Nanobody design against a putative pre-16S rRNA nuclease

The target is a putative pre-16S rRNA nuclease from bacteria: MGRILGVDYGDARVGLALTDKIKIIASPYKTLSNTNLDILLNEIDYVIKEKSVESIVLGKPIGLNGKETKQTKKVILFSKKLSKFKIPIFFEDERFSSISAKKSLVKEKIKTGYNKGLIDQRSAAIFLQSFLDKTKNSD

The starting binder is a nanobody: QVQLQESGGGLVQAGGSLRLSCVASGRISRGNMSVWFRQAPGKERKFVAAIMGDQTNYAESVKGRFTISRDNAKNTVHLQMNSLKPEDTAVYYCHSFSFSSGRSYWGKGTQVTVSS

The site spans the target's strand from I89 to E92, the loop from K86 to P88 that leads into it, and the helix from F131 toward the terminal D139, with I4, I22 and K23 nearby. The nanobody's CDR2 meets the strand, where its Q55 and N57 hydrogen-bond to the target backbone. Its framework residue F47 lies against the loop, while F97 and F99 of CDR3 cover the region from target I22 and K23 across to the helix.

Residues are numbered sequentially along each chain, not by an antibody scheme. Every effect on binding described here, like every structure, is predicted by computation rather than measured. Each trial makes a mutation in the working design, meaning the highest-ranked nanobody up to that point.

What does S104F do in CDR3? Computed binding goes down sharply, and the starting sequence remains the working design. The binder's serine only grazes target M1, and with phenylalanine in its place the calculation finds no reliable arrangement of the complex. A large ring may not fit at this edge of the interface, though there are no dependable new contacts to confirm that.

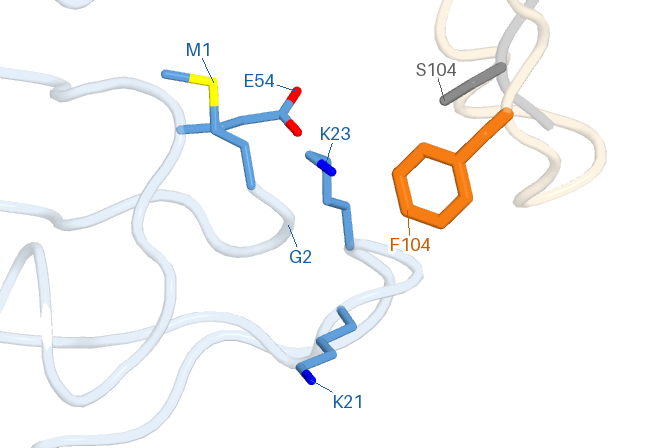
S104F is shown with the old side chain in gray, the new one in orange, and target M1, G2, K21, K23 and E54 in blue. These views use one predicted model apiece and draw its polar contacts as dashes; some don't hold up in repeat predictions, and the text doesn't count them.

How does S104W fare at the same position? It ranks far lower, so S104 stays. The light touch of serine on target M1 again gives way to a complex that cannot be modelled with confidence. Tryptophan and phenylalanine are both bulky aromatics, which suggests that a position with little target contact need not have room for a ring.

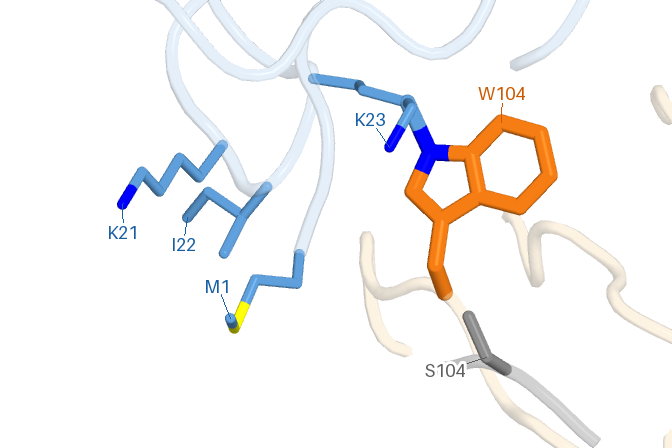
S104W is shown with target M1, K21, I22 and K23.

What happens with N57S in CDR2? The calculation strongly favors it, and it enters the working design. Asparagine rests against target P88 and I89 and hydrogen-bonds to the I89 backbone. Serine keeps that bond while touching target P88 and F90. A plausible reading is that the shorter polar side chain lets CDR2 settle more comfortably along the target strand.

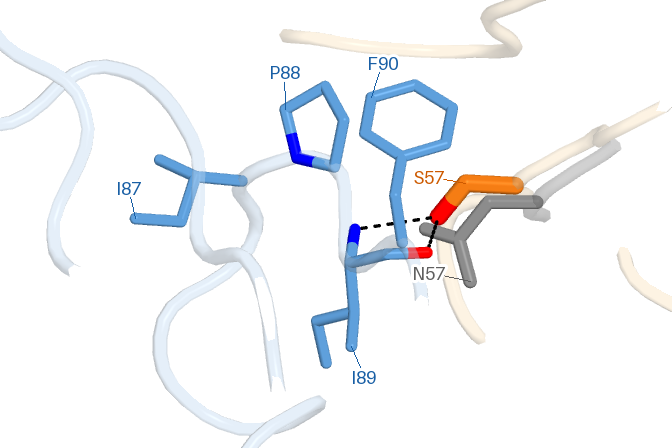
N57S appears beside target I87, P88, I89 and F90.

Where does F99L, in CDR3, rank? It ranks lower than the working design, which keeps F99. Phenylalanine reaches target I4, K23, L132, T135 and K136. Leucine holds on to K23, T135 and K136 but loses I4 and L132, the hydrophobic members of that group. The ring probably supplies the reach needed to cover this nonpolar patch.

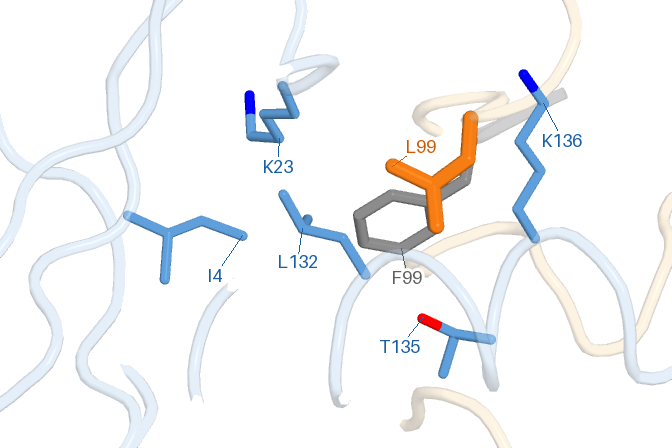
F99L is drawn with target I4, K23, L132, T135 and K136.

How does the calculation treat S57I? The mutation is strongly disfavored, and serine is retained. The binder's S57 sits against target P88 and F90 and bonds to the I89 backbone, whereas the isoleucine variant has no trustworthy placement on the target. A branched, nonpolar side chain may crowd the strand, and it has no polar group to offer the backbone there.

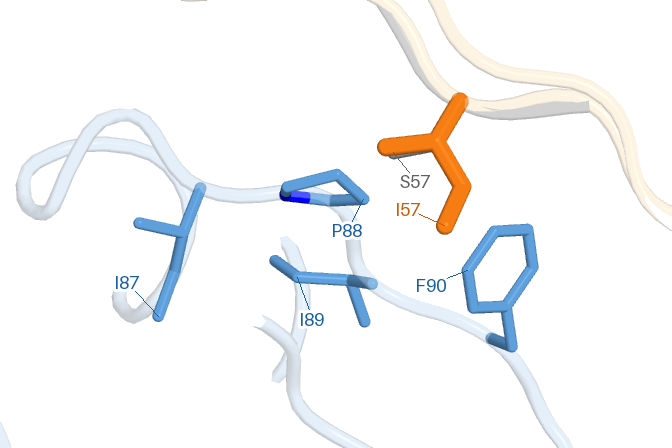
The S57I variant is laid onto the earlier design's pose, with target I87, P88, I89 and F90.

What follows from G53R in CDR2? Computed binding goes up, and R53 joins S57 in the working design. Glycine has no lasting contact with the target, while arginine forms a salt bridge with target E92 and leans against S138. Elsewhere, binder R30 gains contact with target S138, and binder S29 loses its packing against target D139. The benefit may come from putting a side chain on unused surface, but this trial cannot separate charge from packing.

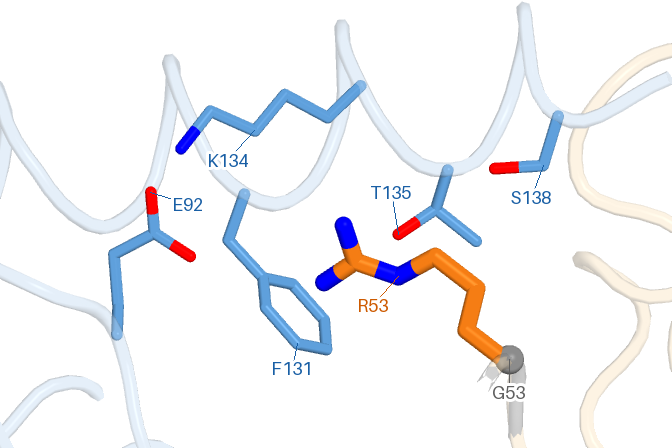
G53R is shown among target E92, F131, K134, T135 and S138.

What is the effect of A50S, also in CDR2? The variant ranks far lower and is set aside. The alanine methyl group lies against target P88, and with serine the complex is no longer confidently predicted. Although the change in size is small, it may bury a hydroxyl against the nonpolar proline ring without a hydrogen-bond partner.

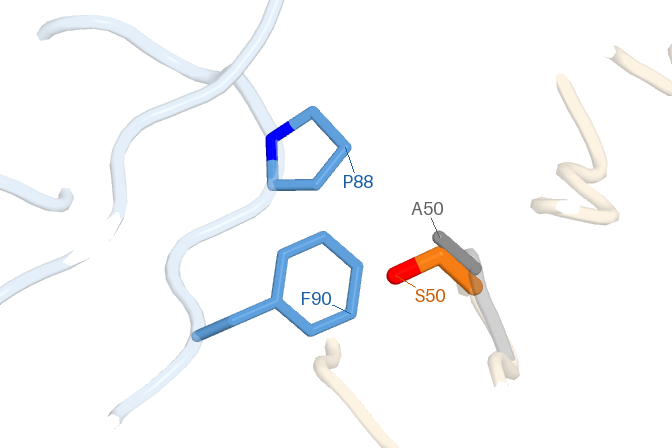
A50S appears next to target P88 and F90.

How does S104G compare with the working design? It ranks about the same and is not carried forward. Serine's faint contact with target M1 disappears, and glycine makes no consistent contact of its own. Taken with the phenylalanine and tryptophan results, this suggests that the serine side chain contributes little and that added bulk is what the position cannot accept.

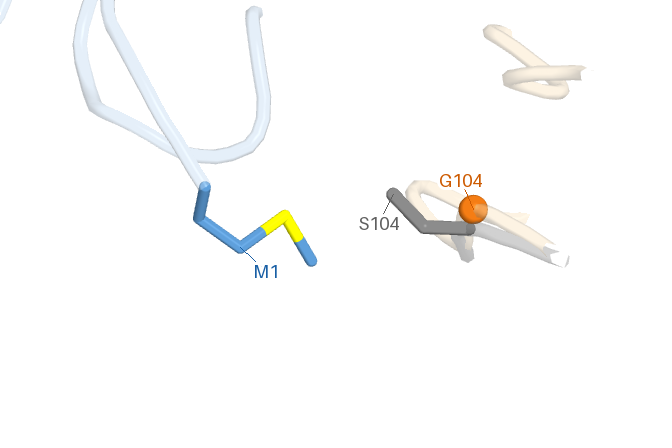
S104G is drawn with target M1.

What does R27K do in CDR1? Computed binding is essentially unchanged, so R27 remains. In the working design this arginine forms a salt bridge with target D139, while lysine, despite its matching charge, finds no steady partner. The bridge seems to be worth little, perhaps because an exposed ion pair at a chain end competes with water.

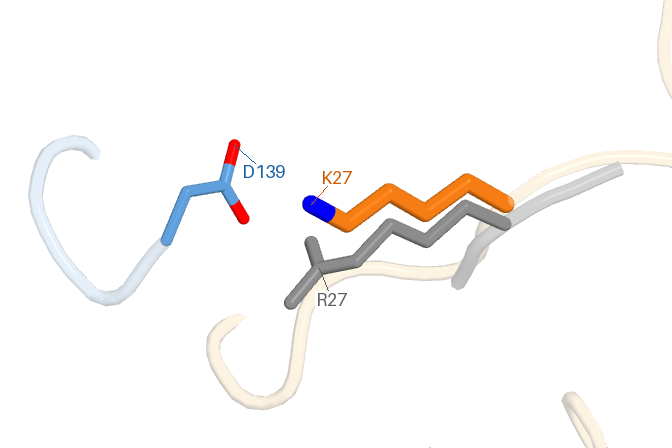
R27K is shown with target D139.

Where does S100Y, in CDR3, leave the ranking? It stays about level, and the working design keeps serine. Here the binder's S100 only brushes target K136, and tyrosine makes no persistent contact. Binder R53 gains a hydrogen bond to target T135, while binder E60 loses one to target S83. Those shifts may offset each other, or both may be minor, and the ring itself appears to add nothing.

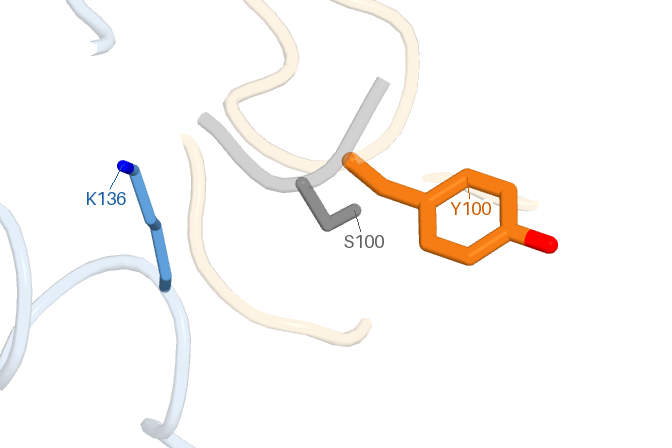
S100Y is pictured with target K136.

What comes of M52L in CDR2? It is favored by the calculation, and the working design now carries L52, R53 and S57. Methionine and leucine both lie against target F90, F131 and T135, and binder R30 loses its contact with target S138, so the contacts alone do not explain the gain. Leucine has fewer rotatable bonds and may fit this largely hydrophobic spot at a lower cost in flexibility.

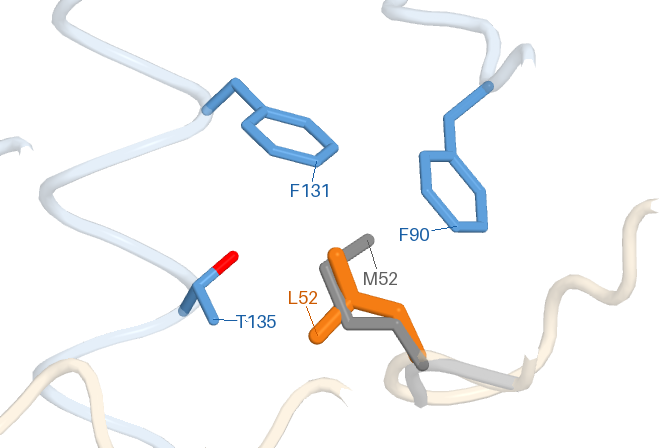
M52L is shown against target F90, F131 and T135.

How does S57L fare? Computed binding falls steeply, and S57 stays. Serine touches target P88 and hydrogen-bonds to the I89 backbone, but the leucine variant cannot be placed with any certainty. Leucine branches one carbon farther from the backbone than isoleucine does, so the shared difficulty is more likely nonpolar bulk than the position of the branch.

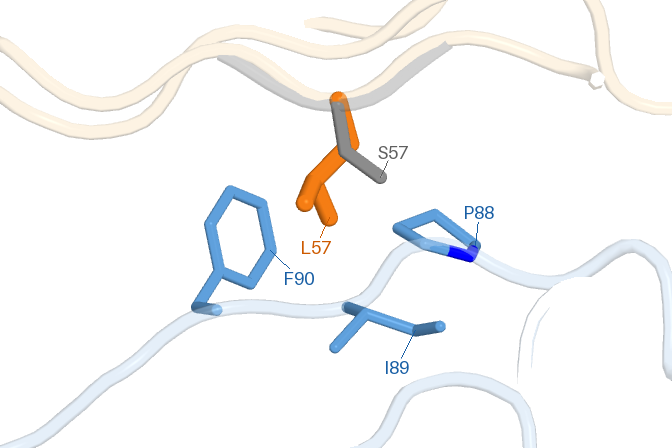
The S57L variant is laid onto the earlier design's pose, with target P88, I89 and F90.

What does S57I do now that the binder has L52 and R53? It again ranks far lower and is dropped. Serine's contact with target P88 and its bond to the I89 backbone give way to an unreliable model of the complex. The same result in two backgrounds points to a local constraint, one that the other CDR2 mutations do not relieve.

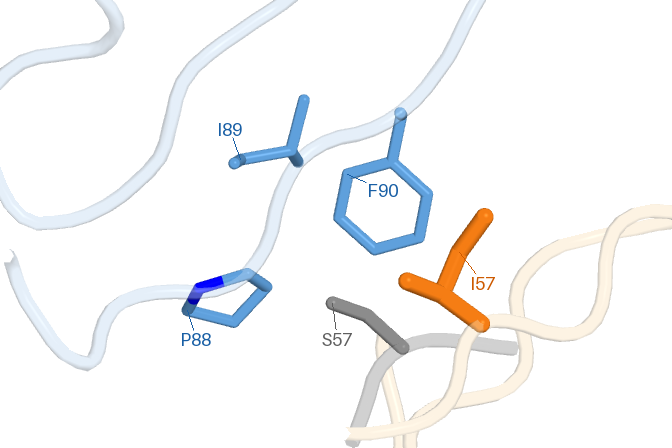
S57I is drawn beside target P88, I89 and F90.

How does the calculation respond to Q55G in CDR2? It strongly disfavors the mutation, and glutamine is kept. The binder's Q55 lies along target F90 and F91 and hydrogen-bonds to the F91 backbone. Glycine is left with only a glancing contact to target F90. Losing both the packing and the bond probably loosens CDR2 from the strand, and glycine's flexibility could add to the cost.

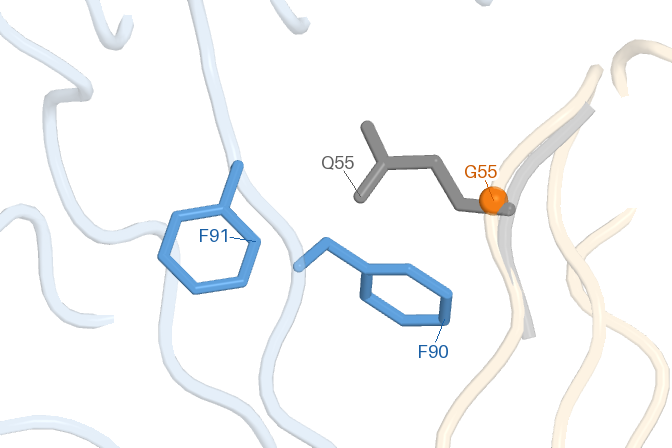
Q55G appears with target F90 and F91.

What happens with L52F? The variant ranks far below the working design, so leucine stays. Phenylalanine meets the same target residues, F90, F131 and T135, but the binder's neighbouring R53 rearranges. It loses its salt bridge with target E92 and its packing against T135 and S138, and instead hydrogen-bonds to S138 and the K134 backbone. The ring may be too large for a space that accepts methionine or leucine, disturbing the fit around it.

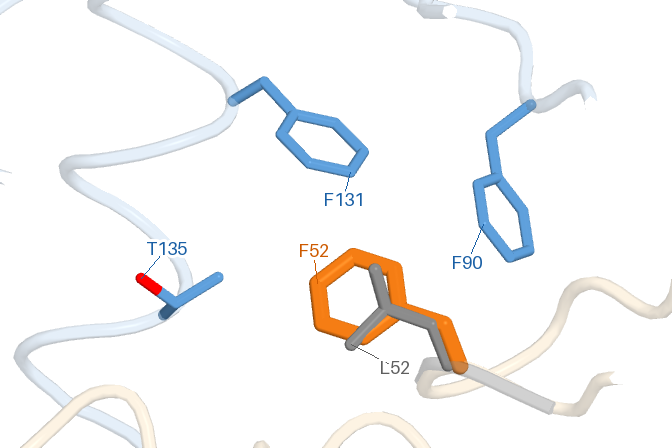
L52F is shown with target F90, F131 and T135.

What does R53W do to computed binding? It goes down, and arginine is retained. In the working design, R53 pairs with target E92 and lies along K134, T135 and S138 of the target helix. Tryptophan loses the salt bridge and only skims K134 and T135. Its rigid ring seems less able to follow the helix surface than a flexible chain.

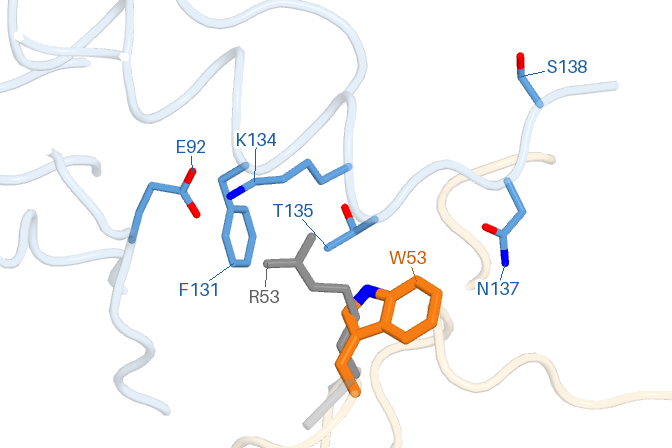
R53W is drawn among target E92, F131, K134, T135, N137 and S138.

How does R53L compare? It ranks about the same, and the working design keeps R53. Leucine gives up arginine's contacts with target E92 and S138, but stays against K134 and T135 and adds F131. Binder R30 gains a hydrogen bond to target S138, and binder F99 loses contact with target K136. The salt bridge therefore looks replaceable, with close packing against the helix a likely substitute.

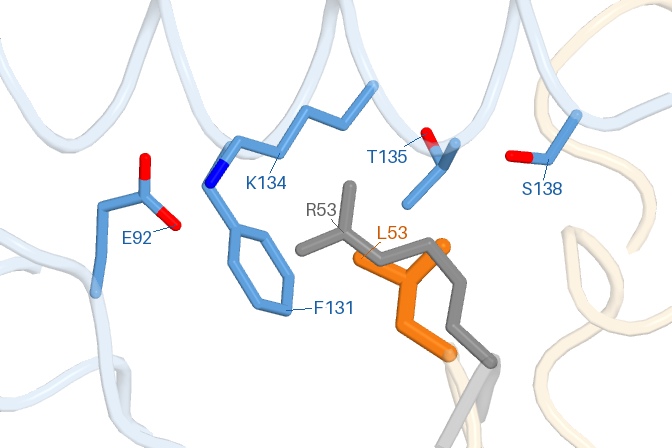
R53L is shown with target E92, F131, K134, T135 and S138.

The best design overall carries M52L, G53R and N57S, and it ranks far higher than the start, with a confidently predicted interface: QVQLQESGGGLVQAGGSLRLSCVASGRISRGNMSVWFRQAPGKERKFVAAILRDQTSYAESVKGRFTISRDNAKNTVHLQMNSLKPEDTAVYYCHSFSFSSGRSYWGKGTQVTVSS

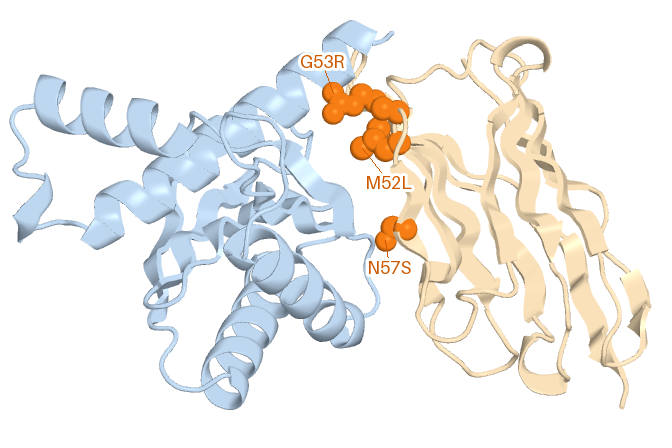
The whole final complex is shown with the target in pale blue, the binder in pale orange, and the side chains from M52L, G53R and N57S as orange spheres.

Against this target, the predictions favor a binder whose CDR2 fits closely along the target's P88 to F91 and hydrogen-bonds to the strand backbone. Binder position 57 does best with a small polar serine, well ahead of asparagine, isoleucine or leucine. Position 55 favors glutamine, which both packs and bonds, over glycine. Position 50 favors nonpolar alanine over serine against target P88, so a side chain that suits one spot on this stretch can be a poor choice close by.

Where the target's strand meets its helix, the predictions favor a medium-sized aliphatic residue at binder position 52, with leucine ahead of methionine and far ahead of phenylalanine. Position 53 appears to need a side chain that lies well against the helix, either arginine, which also reaches target E92, or leucine. In CDR3, the aromatic F99 is preferred to leucine, probably for its reach to target I4 and L132. Binder M33, F47 and F97 also line the modelled interface, though no trial tests them.

The calculation gives no reward for the changes tried at binder positions 27 and 100, near the end of the target chain. What it favors avoiding is aromatic bulk at binder positions 52, 53 and 104, nonpolar bulk at 57, a hydroxyl at 50, and trimming the side chains at 55 and 99.